Editing a minibinder against a Rap1a/Tai family immunity protein

The target was a Rap1a/Tai family immunity protein from the Burkholderia cepacia complex.

Target sequence: MKRLLVSAMTATVCAQALAADGNELYGWLTSADPMTQMRALGYVQGVLDQDHFSGEAEKFLVAKGAPASPMKHVCRPNGQTGQQIVDIVRRELEQHPEDRTEPGAQIVWSAFVTAFPCRS

Starting binder sequence: SEILEKLAQQISKIFVNSKSKNIAQELGSFFSQGFENEEEMLIAMARYLIEKYKKEQPEKIEELKKILKELLQ

Predicted complex (target, then binder):
Amino acid sequence: MKRLLVSAMTATVCAQALAADGNELYGWLTSADPMTQMRALGYVQGVLDQDHFSGEAEKFLVAKGAPASPMKHVCRPNGQTGQQIVDIVRRELEQHPEDRTEPGAQIVWSAFVTAFPCRS
Amino acid sequence: SEILEKLAQQISKIFVNSKSKNIAQELGSFFSQGFENEEEMLIAMARYLIEKYKKEQPEKIEELKKILKELLQ
Repeated sequence: MKRLLVSAMTATVCAQALAADGNELYGWLTSADPMTQMRALGYVQGVLDQDHFSGEAEKFLVAKGAPASPMKHVCRPNGQTGQQIVDIVRRELEQHPEDRTEPGAQIVWSAFVTAFPCRS
Repeated sequence: SEILEKLAQQISKIFVNSKSKNIAQELGSFFSQGFENEEEMLIAMARYLIEKYKKEQPEKIEELKKILKELLQ
């Protein structure tokens, strides 16, 4: 009995960590627990890192002759801290509670592409 | 424990104030390593930060060292 309950709880926690929506992300961003705050920081920064990689890969492929994509990317100024990045996402979720059922990665990306668009 | 919570708070403070471009990789690495418990993971994080962040955030690293020393006594 105890072993089955522990296993079920462990599996549930792992699944939630992989599939966050805006409600879960907002809960992490507003938590007083330092471990949860670090998970939120890692999540948000990971989305931004993936966008950066995708943008750099596209530039390289375009330079080699591939057609340009209409995909927008994020162009953050240098020197932003993790606190500033987290605050931007938290404010977005506070101002737009109707969007919290959307995927967390979509919310992060959308907030940053709006705030820090790349110049064409 | 109180001291373990202080350790977690100081570690979080260092990460959120960092300008490193590797923060997501660093955090992801620790959370995915399968530590037996949170204390073991936090100690590993503290040792890593002391080595890698001492130049960027020297005052916060000195405080981290004090907290870690108190925990391990």

All structures and outcomes described here were computed, and none was measured experimentally.

1. The first mutant combined p.Lys19Tyr and p.Ile23Leu. Binder Lys19, in the loop after helix 1, lay against target Gly79 and Thr81, while Ile23 in helix 2 met target Leu41. The result was a loss of predicted affinity. Tyr19 kept the same partners and Leu23 added target Gln45. Binder Ser18 and Ser20 gained hydrogen bonds, but Ser12 lost its bond to target Gln37. These mixed changes did not clearly explain the loss.

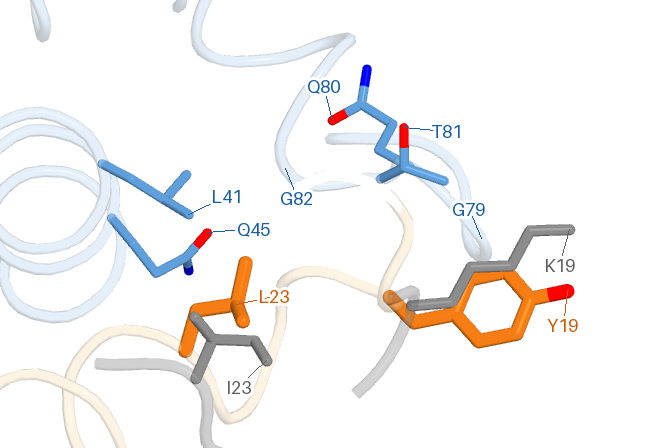
Edits p.Lys19Tyr and p.Ile23Leu near target Leu41, Gln45, Gly79 and Thr81, with old side chains gray, new ones orange and target residues blue. These views use one predicted model apiece and draw its polar contacts as dashes; the text follows the consensus of the predictions, so the two can differ.

2. This mutant carried p.Ala8Leu, p.Ser12Asp and p.Phe31Lys. In binder helix 1, Ala8 touched target Pro34, and Ser12 touched Pro34 and Met38 while hydrogen bonding to Gln37. Phe31, in helix 2, rested on target Met35, Met38 and Arg39. Against the parent sequence, the best design so far, predicted binding was far worse. The binder could not be placed reliably. Two new charges on a largely nonpolar surface were a plausible cause, although crowding by Leu8 could not be excluded.

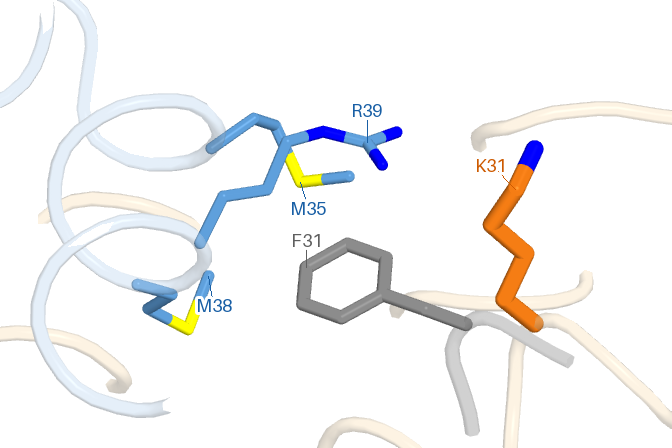
Edit p.Phe31Lys, laid onto the earlier design's pose, with target Met35, Met38 and Arg39.

3. Next came p.Glu5Gln and p.Ser12Leu, both in helix 1. Binder Glu5 touched target Pro34 and sat near the similarly charged Asp33, while Ser12 met Pro34, Gln37 and Met38. With these edits in place, predicted binding rose. Gln5 only grazed target Ala32 and Pro34, and Leu12 gave up the hydrogen bond to lie across all of the serine's partners. Relief of charge repulsion, fuller nonpolar contact or both may have helped. This mutant became the parent sequence.

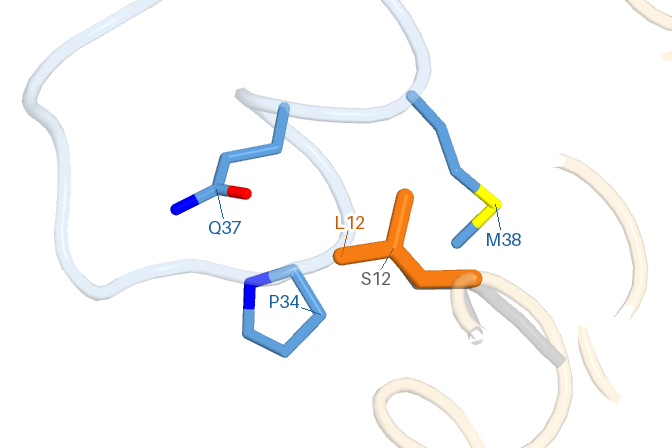
Edit p.Ser12Leu with target Pro34, Gln37 and Met38.

4. The single edit p.Leu27Met changed a helix 2 residue that sat against target Met38, Leu41 and Gly42. In the model, it severely impaired binding. Met27 no longer reached Gly42, binder Phe15 and Met45 lost target Met38, and Phe31 lost target Arg39. The flexible, unbranched methionine perhaps supported the surrounding side chains less well than a branched residue.

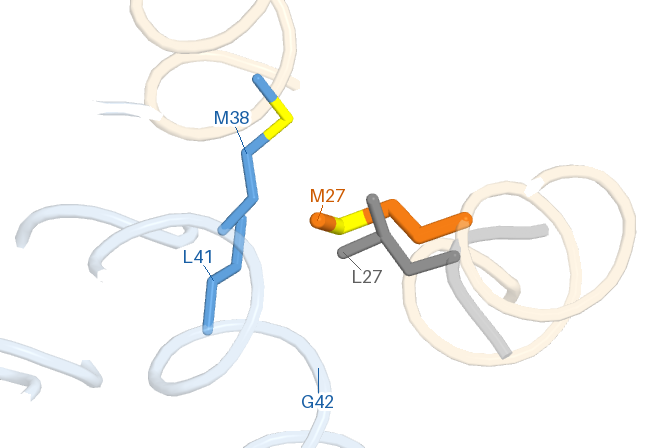
Edit p.Leu27Met with target Met38, Leu41 and Gly42.

5. Here p.Gln5Asn was paired with p.Glu38Tyr. Binder Gln5 brushed target Ala32 and Pro34, and Glu38, in helix 3, touched target Met35 close to the negative charge of Asp33. The mutant was predicted to underperform the parent sequence. Asn5 still skimmed Pro34 and Tyr38 still met Met35, so the contacts offered little explanation. Removing an apparent charge repulsion was not enough to improve this pair.

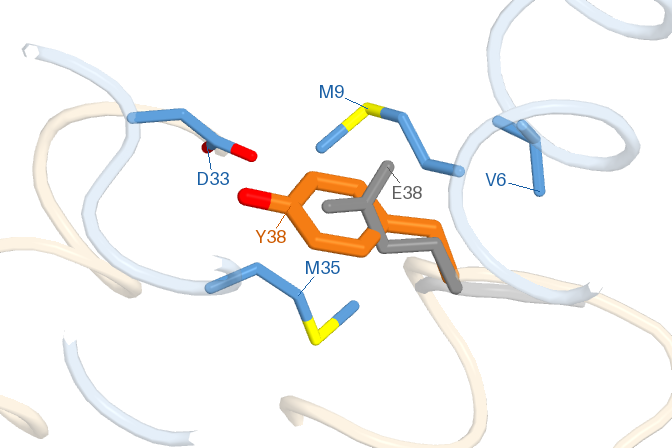
Edit p.Glu38Tyr near target Asp33 and Met35, with the old binder laid onto the new pose.

6. The edits p.Leu12Met and p.Phe31Leu altered two nonpolar binder residues. Leu12 covered target Pro34, Gln37 and Met38, and Phe31 covered Met35, Met38 and Arg39. Afterwards the binder was expected to hold the target far more loosely than the parent sequence did. No trustworthy binding position emerged. Both replacements were hydrophobic, which suggested that shape also mattered at one or both sites.

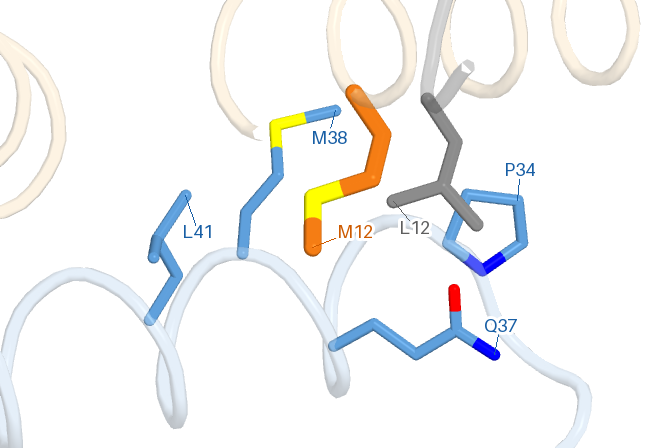
Edit p.Leu12Met with target Pro34, Gln37, Met38 and Leu41.

7. At the end of helix 1, p.Val16Leu replaced a residue that touched target Gln83 and made backbone-to-backbone hydrogen bonds with Gly82 and Gln83. It gave a gain in predicted affinity. Leu16 kept the same contacts, so they did not account for the gain. Leucine's longer reach, or its greater preference for a helix, may have steadied this junction. The edit was carried into the parent sequence.

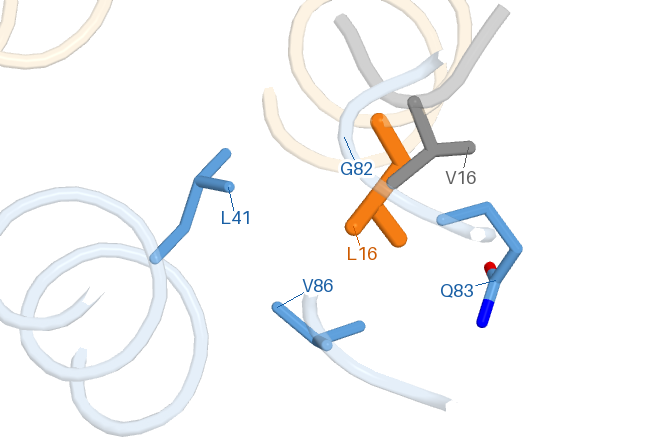
Edit p.Val16Leu with target Leu41, Gly82, Gln83 and Val86.

8. The edit p.Lys21Met removed a positive charge in binder helix 2 that lay near the positive target Arg76. Modelled binding was about equivalent to that of the parent sequence. Met21 made only glancing contact with target Asp49 and Arg76. The repulsion may have cost little, since long charged side chains can turn toward water. Lys21 stayed.

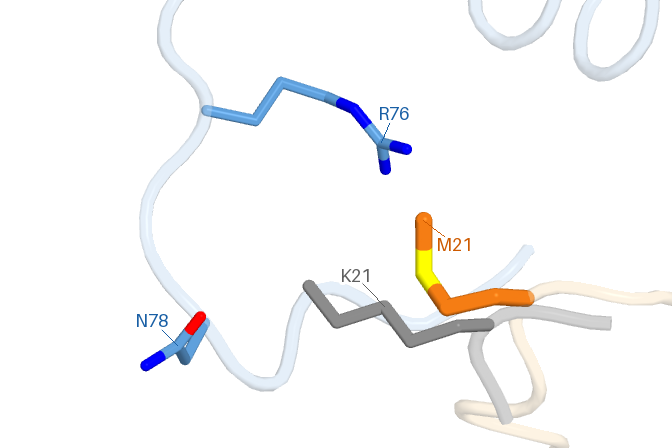
Edit p.Lys21Met with target Arg76 and Asn78.

9. With p.Leu16His, an imidazole ring replaced the leucine that touched target Gln83 and whose backbone bonded to Gly82 and Gln83. Predicted binding fell sharply. His16 kept its contacts with Gln83 and added a hydrogen bond there, but the backbone bond to Gly82 disappeared. A polar ring probably fitted this junction poorly, and the extra bond did not compensate.

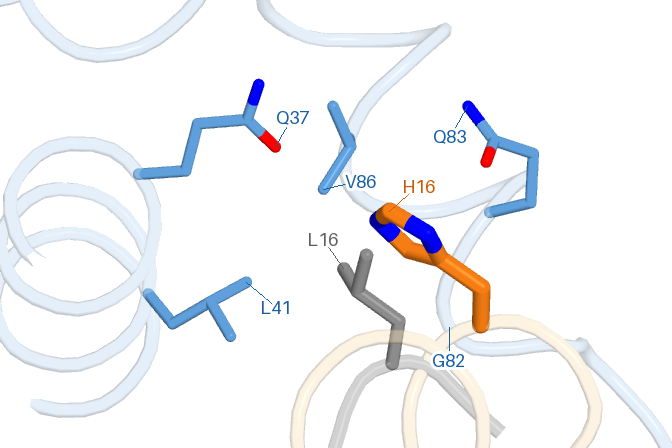
Edit p.Leu16His with target Gln37, Leu41, Gly82, Gln83 and Val86.

10. This mutant joined p.Gln5Ile to p.Lys19Arg. In the parent sequence, Gln5 lay against target Pro34, and Lys19 against the target loop at Gly79 and Thr81. The pair appeared to impair binding in the model. Ile5 had no lasting contact with the target, whereas Arg19 kept the lysine's partners and added a hydrogen bond to the Gly79 backbone. The lost Pro34 contact may have outweighed that bond, but the edits were not separated.

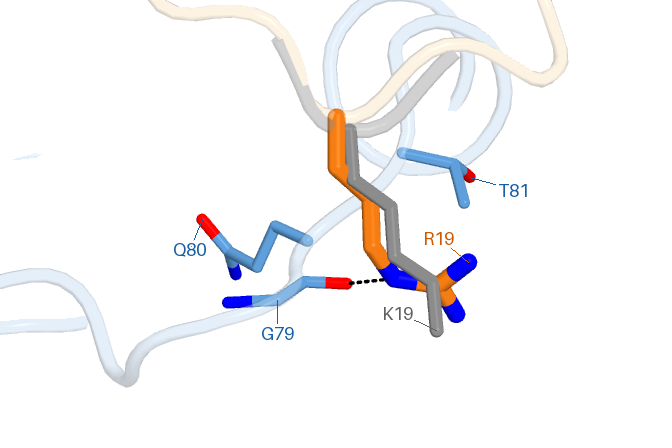
Edit p.Lys19Arg with target Gly79, Gln80 and Thr81.

11. Three edits came together: p.Leu12Ser, p.Ile23Tyr and p.Leu27Ile. Binder Leu12 touched target Pro34, Gln37 and Met38, Ile23 touched Leu41 and Gln45, and Leu27 touched Met38, Leu41 and Gly42. The mutant roughly matched the parent sequence in predicted binding. Ser12 lost Met38 but recovered its hydrogen bond to Gln37, and Ile27 lost Gly42. Tyr23 extended to target Gly82 and Ile85 and hydrogen bonded to Gln45. Gains and losses may have cancelled, and none of the edits was kept.

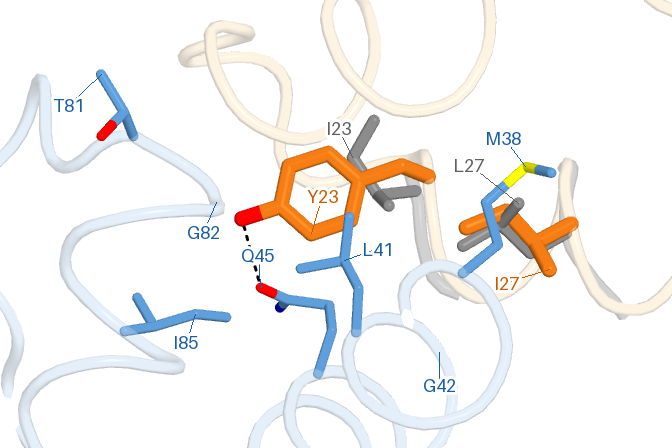
Edits p.Ile23Tyr and p.Leu27Ile with target Met38, Leu41, Gly42, Gln45, Gly82 and Ile85.

12. The next mutant carried p.Phe15Trp, p.Gln25Arg and p.Gly28Ala. Binder Phe15, in helix 1, touched target Met38, while Gln25 and Gly28, in helix 2, made no consistent contact. The binder was now predicted to hold the target much more tightly than the parent sequence did. Trp15 spread across target Met38, Leu41 and Gly42, Ala28 met Gly42 and Gln45, and Arg25 reached Asp49. Binder Lys21 also gained a hydrogen bond to the target Arg76 backbone, while Ile23 and Leu27 gave up Leu41 and Leu27 left Met38. Glycine leaves a hollow on a helix surface, and the indole and the new methyl group probably filled the one at target Gly42. Arginine also complemented the charge of Asp49. No edit could be credited alone, and all three entered the parent sequence.

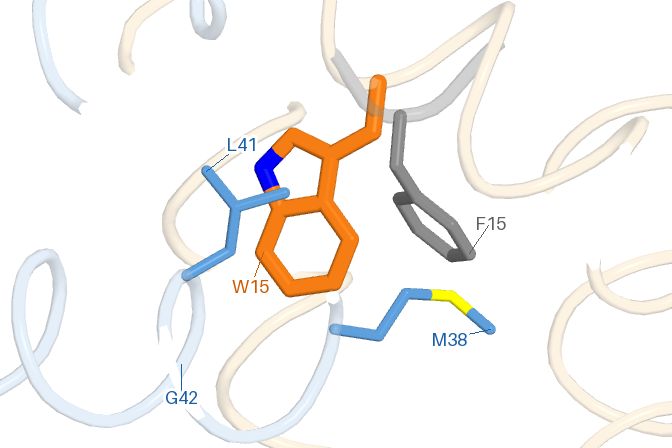
Edit p.Phe15Trp with target Met38, Leu41 and Gly42.

13. The edits p.Leu16Ile and p.Arg25Gln followed. Binder Leu16 now touched target Leu41 as well as Gln83 and retained its backbone bonds, and Arg25 lay against target Asp49. The outcome was a large loss of predicted affinity. Ile16 kept the leucine's contacts and added Gly82, but Gln25 fell away from the target. Binder Trp15 lost target Leu41 and Gly42, and Ser18 lost a backbone bond to Gly82. Isoleucine, like valine, branches close to the backbone and may have shifted the end of helix 1, though losing the arginine could also have contributed.

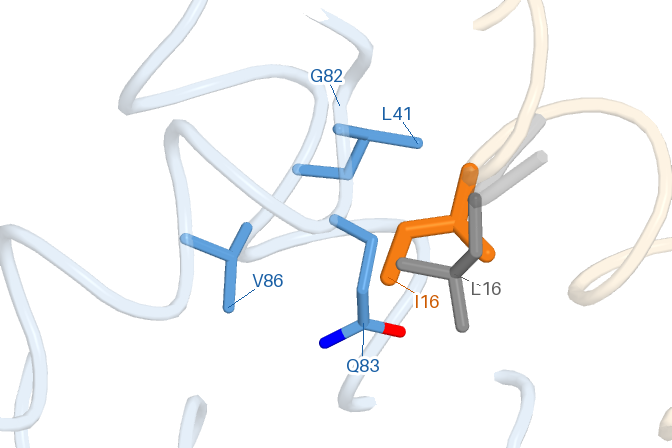
Edit p.Leu16Ile with target Leu41, Gly82, Gln83 and Val86.

14. In helix 3, p.Glu38Asp and p.Leu42Phe changed two binder residues that both touched target Met35. Compared with the parent sequence, computed binding was far worse. Asp38 only brushed Met35, while Phe42 reached both Met35 and target Met38. Farther off, binder Lys21 lost target Arg76 and Arg25 lost Asp49. The bulky ring may have tilted the binder and loosened its other end.

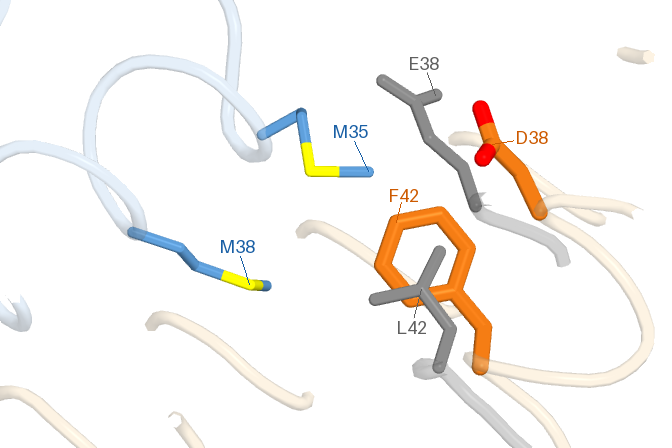
Edits p.Leu42Phe and p.Glu38Asp with target Met35 and Met38.

15. This mutant combined p.Ile11Leu, p.Arg25Lys and p.Glu38Asp. The original binder residues touched target Met38, Asp49 and Met35, respectively. With these edits in place, predicted binding stayed about level. Leu11 kept Met38, Lys25 grazed Gln45 and Asp49, and Asp38 kept Met35 while forming a salt bridge with target Arg39. The bridge may have offset the lighter contact at position 25. Asp38 being tolerated here pointed to Phe42 as the likelier problem in mutant 14. The parent sequence was unchanged.

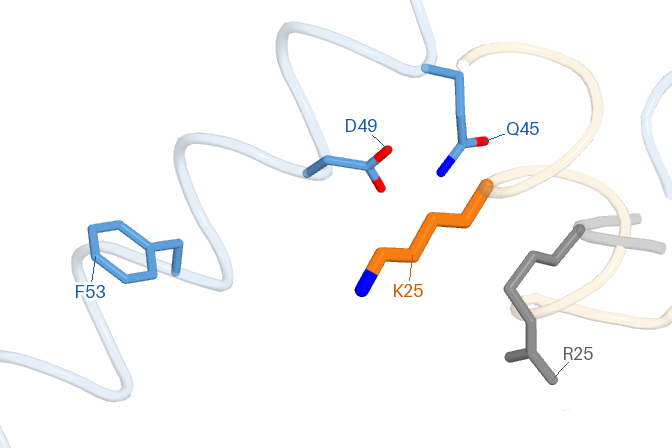
Edit p.Arg25Lys with target Gln45, Asp49 and Phe53.

16. The lone edit p.Phe31Arg replaced the binder ring that rested on target Met35, Met38 and Arg39. It was predicted to impair binding severely. Arg31 found no stable partner, binder Trp15 lost target Leu41 and Gly42, and Lys21 lost its bond to the Arg76 backbone. A positive charge probably suited neither the methionines nor the neighbouring arginine. Together with mutants 2 and 6, this suggested that the site needed a broad nonpolar ring.

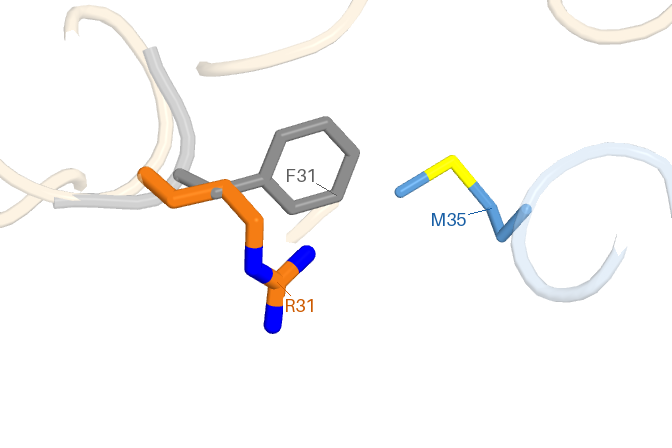
Edit p.Phe31Arg near target Met35, with the old binder laid onto the new pose.

17. The edit p.Glu38Gly removed a helix 3 side chain that touched target Met35. The mutant about matched the parent sequence in predicted binding. Gly38 made only faint contact with Met35, implying that the glutamate had contributed little overall. The edit was not kept.

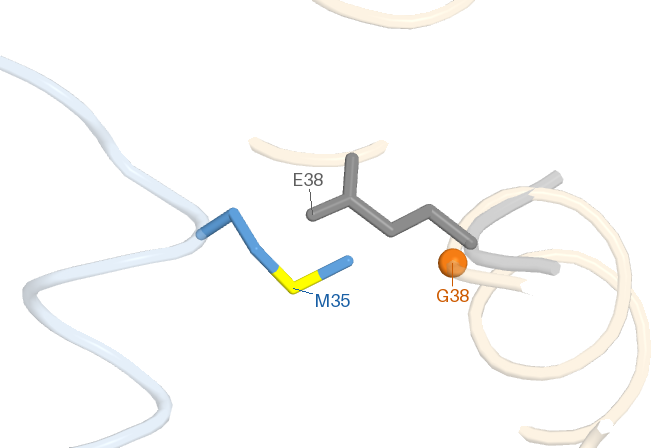
Edit p.Glu38Gly with target Met35.

The best design was mutant 12, which carried p.Glu5Gln, p.Ser12Leu, p.Phe15Trp, p.Val16Leu, p.Gln25Arg and p.Gly28Ala. It was predicted to bind far better than the starting binder, and its interface was modelled with confidence.

Final binder sequence: SEILQKLAQQILKIWLNSKSKNIARELASFFSQGFENEEEMLIAMARYLIEKYKKEQPEKIEELKKILKELLQ

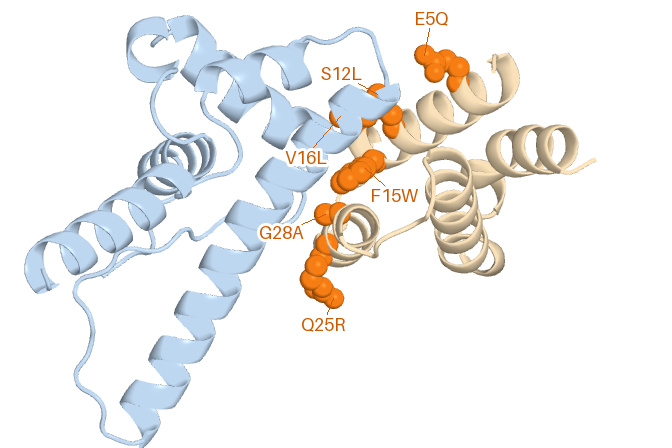
The whole final complex, with the target pale blue, the binder pale orange and the side chains that differ from the start shown as orange spheres.

The predictions favored well-shaped nonpolar cover for the target helix bearing Pro34, Met35, Met38, Leu41 and Gly42. On the binder, that meant phenylalanine at 31, leucine at 42 and a branched aliphatic residue at 27. Leucine at 12 and neutral glutamine at 5 were favored as a pair, as was the trio of tryptophan at 15, alanine at 28 and arginine at 25, the last facing target Asp49. Leucine was preferred at 16, where the binder backbone met target Gly82 and Gln83. Binder position 21 accepted methionine and position 38 accepted small residues, neither with a predicted gain. The clearest things to avoid were arginine at 31, methionine at 27 and histidine at 16. Combined edits also cast suspicion on lysine or leucine at 31, aspartate or methionine at 12, isoleucine at 16 and phenylalanine at 42.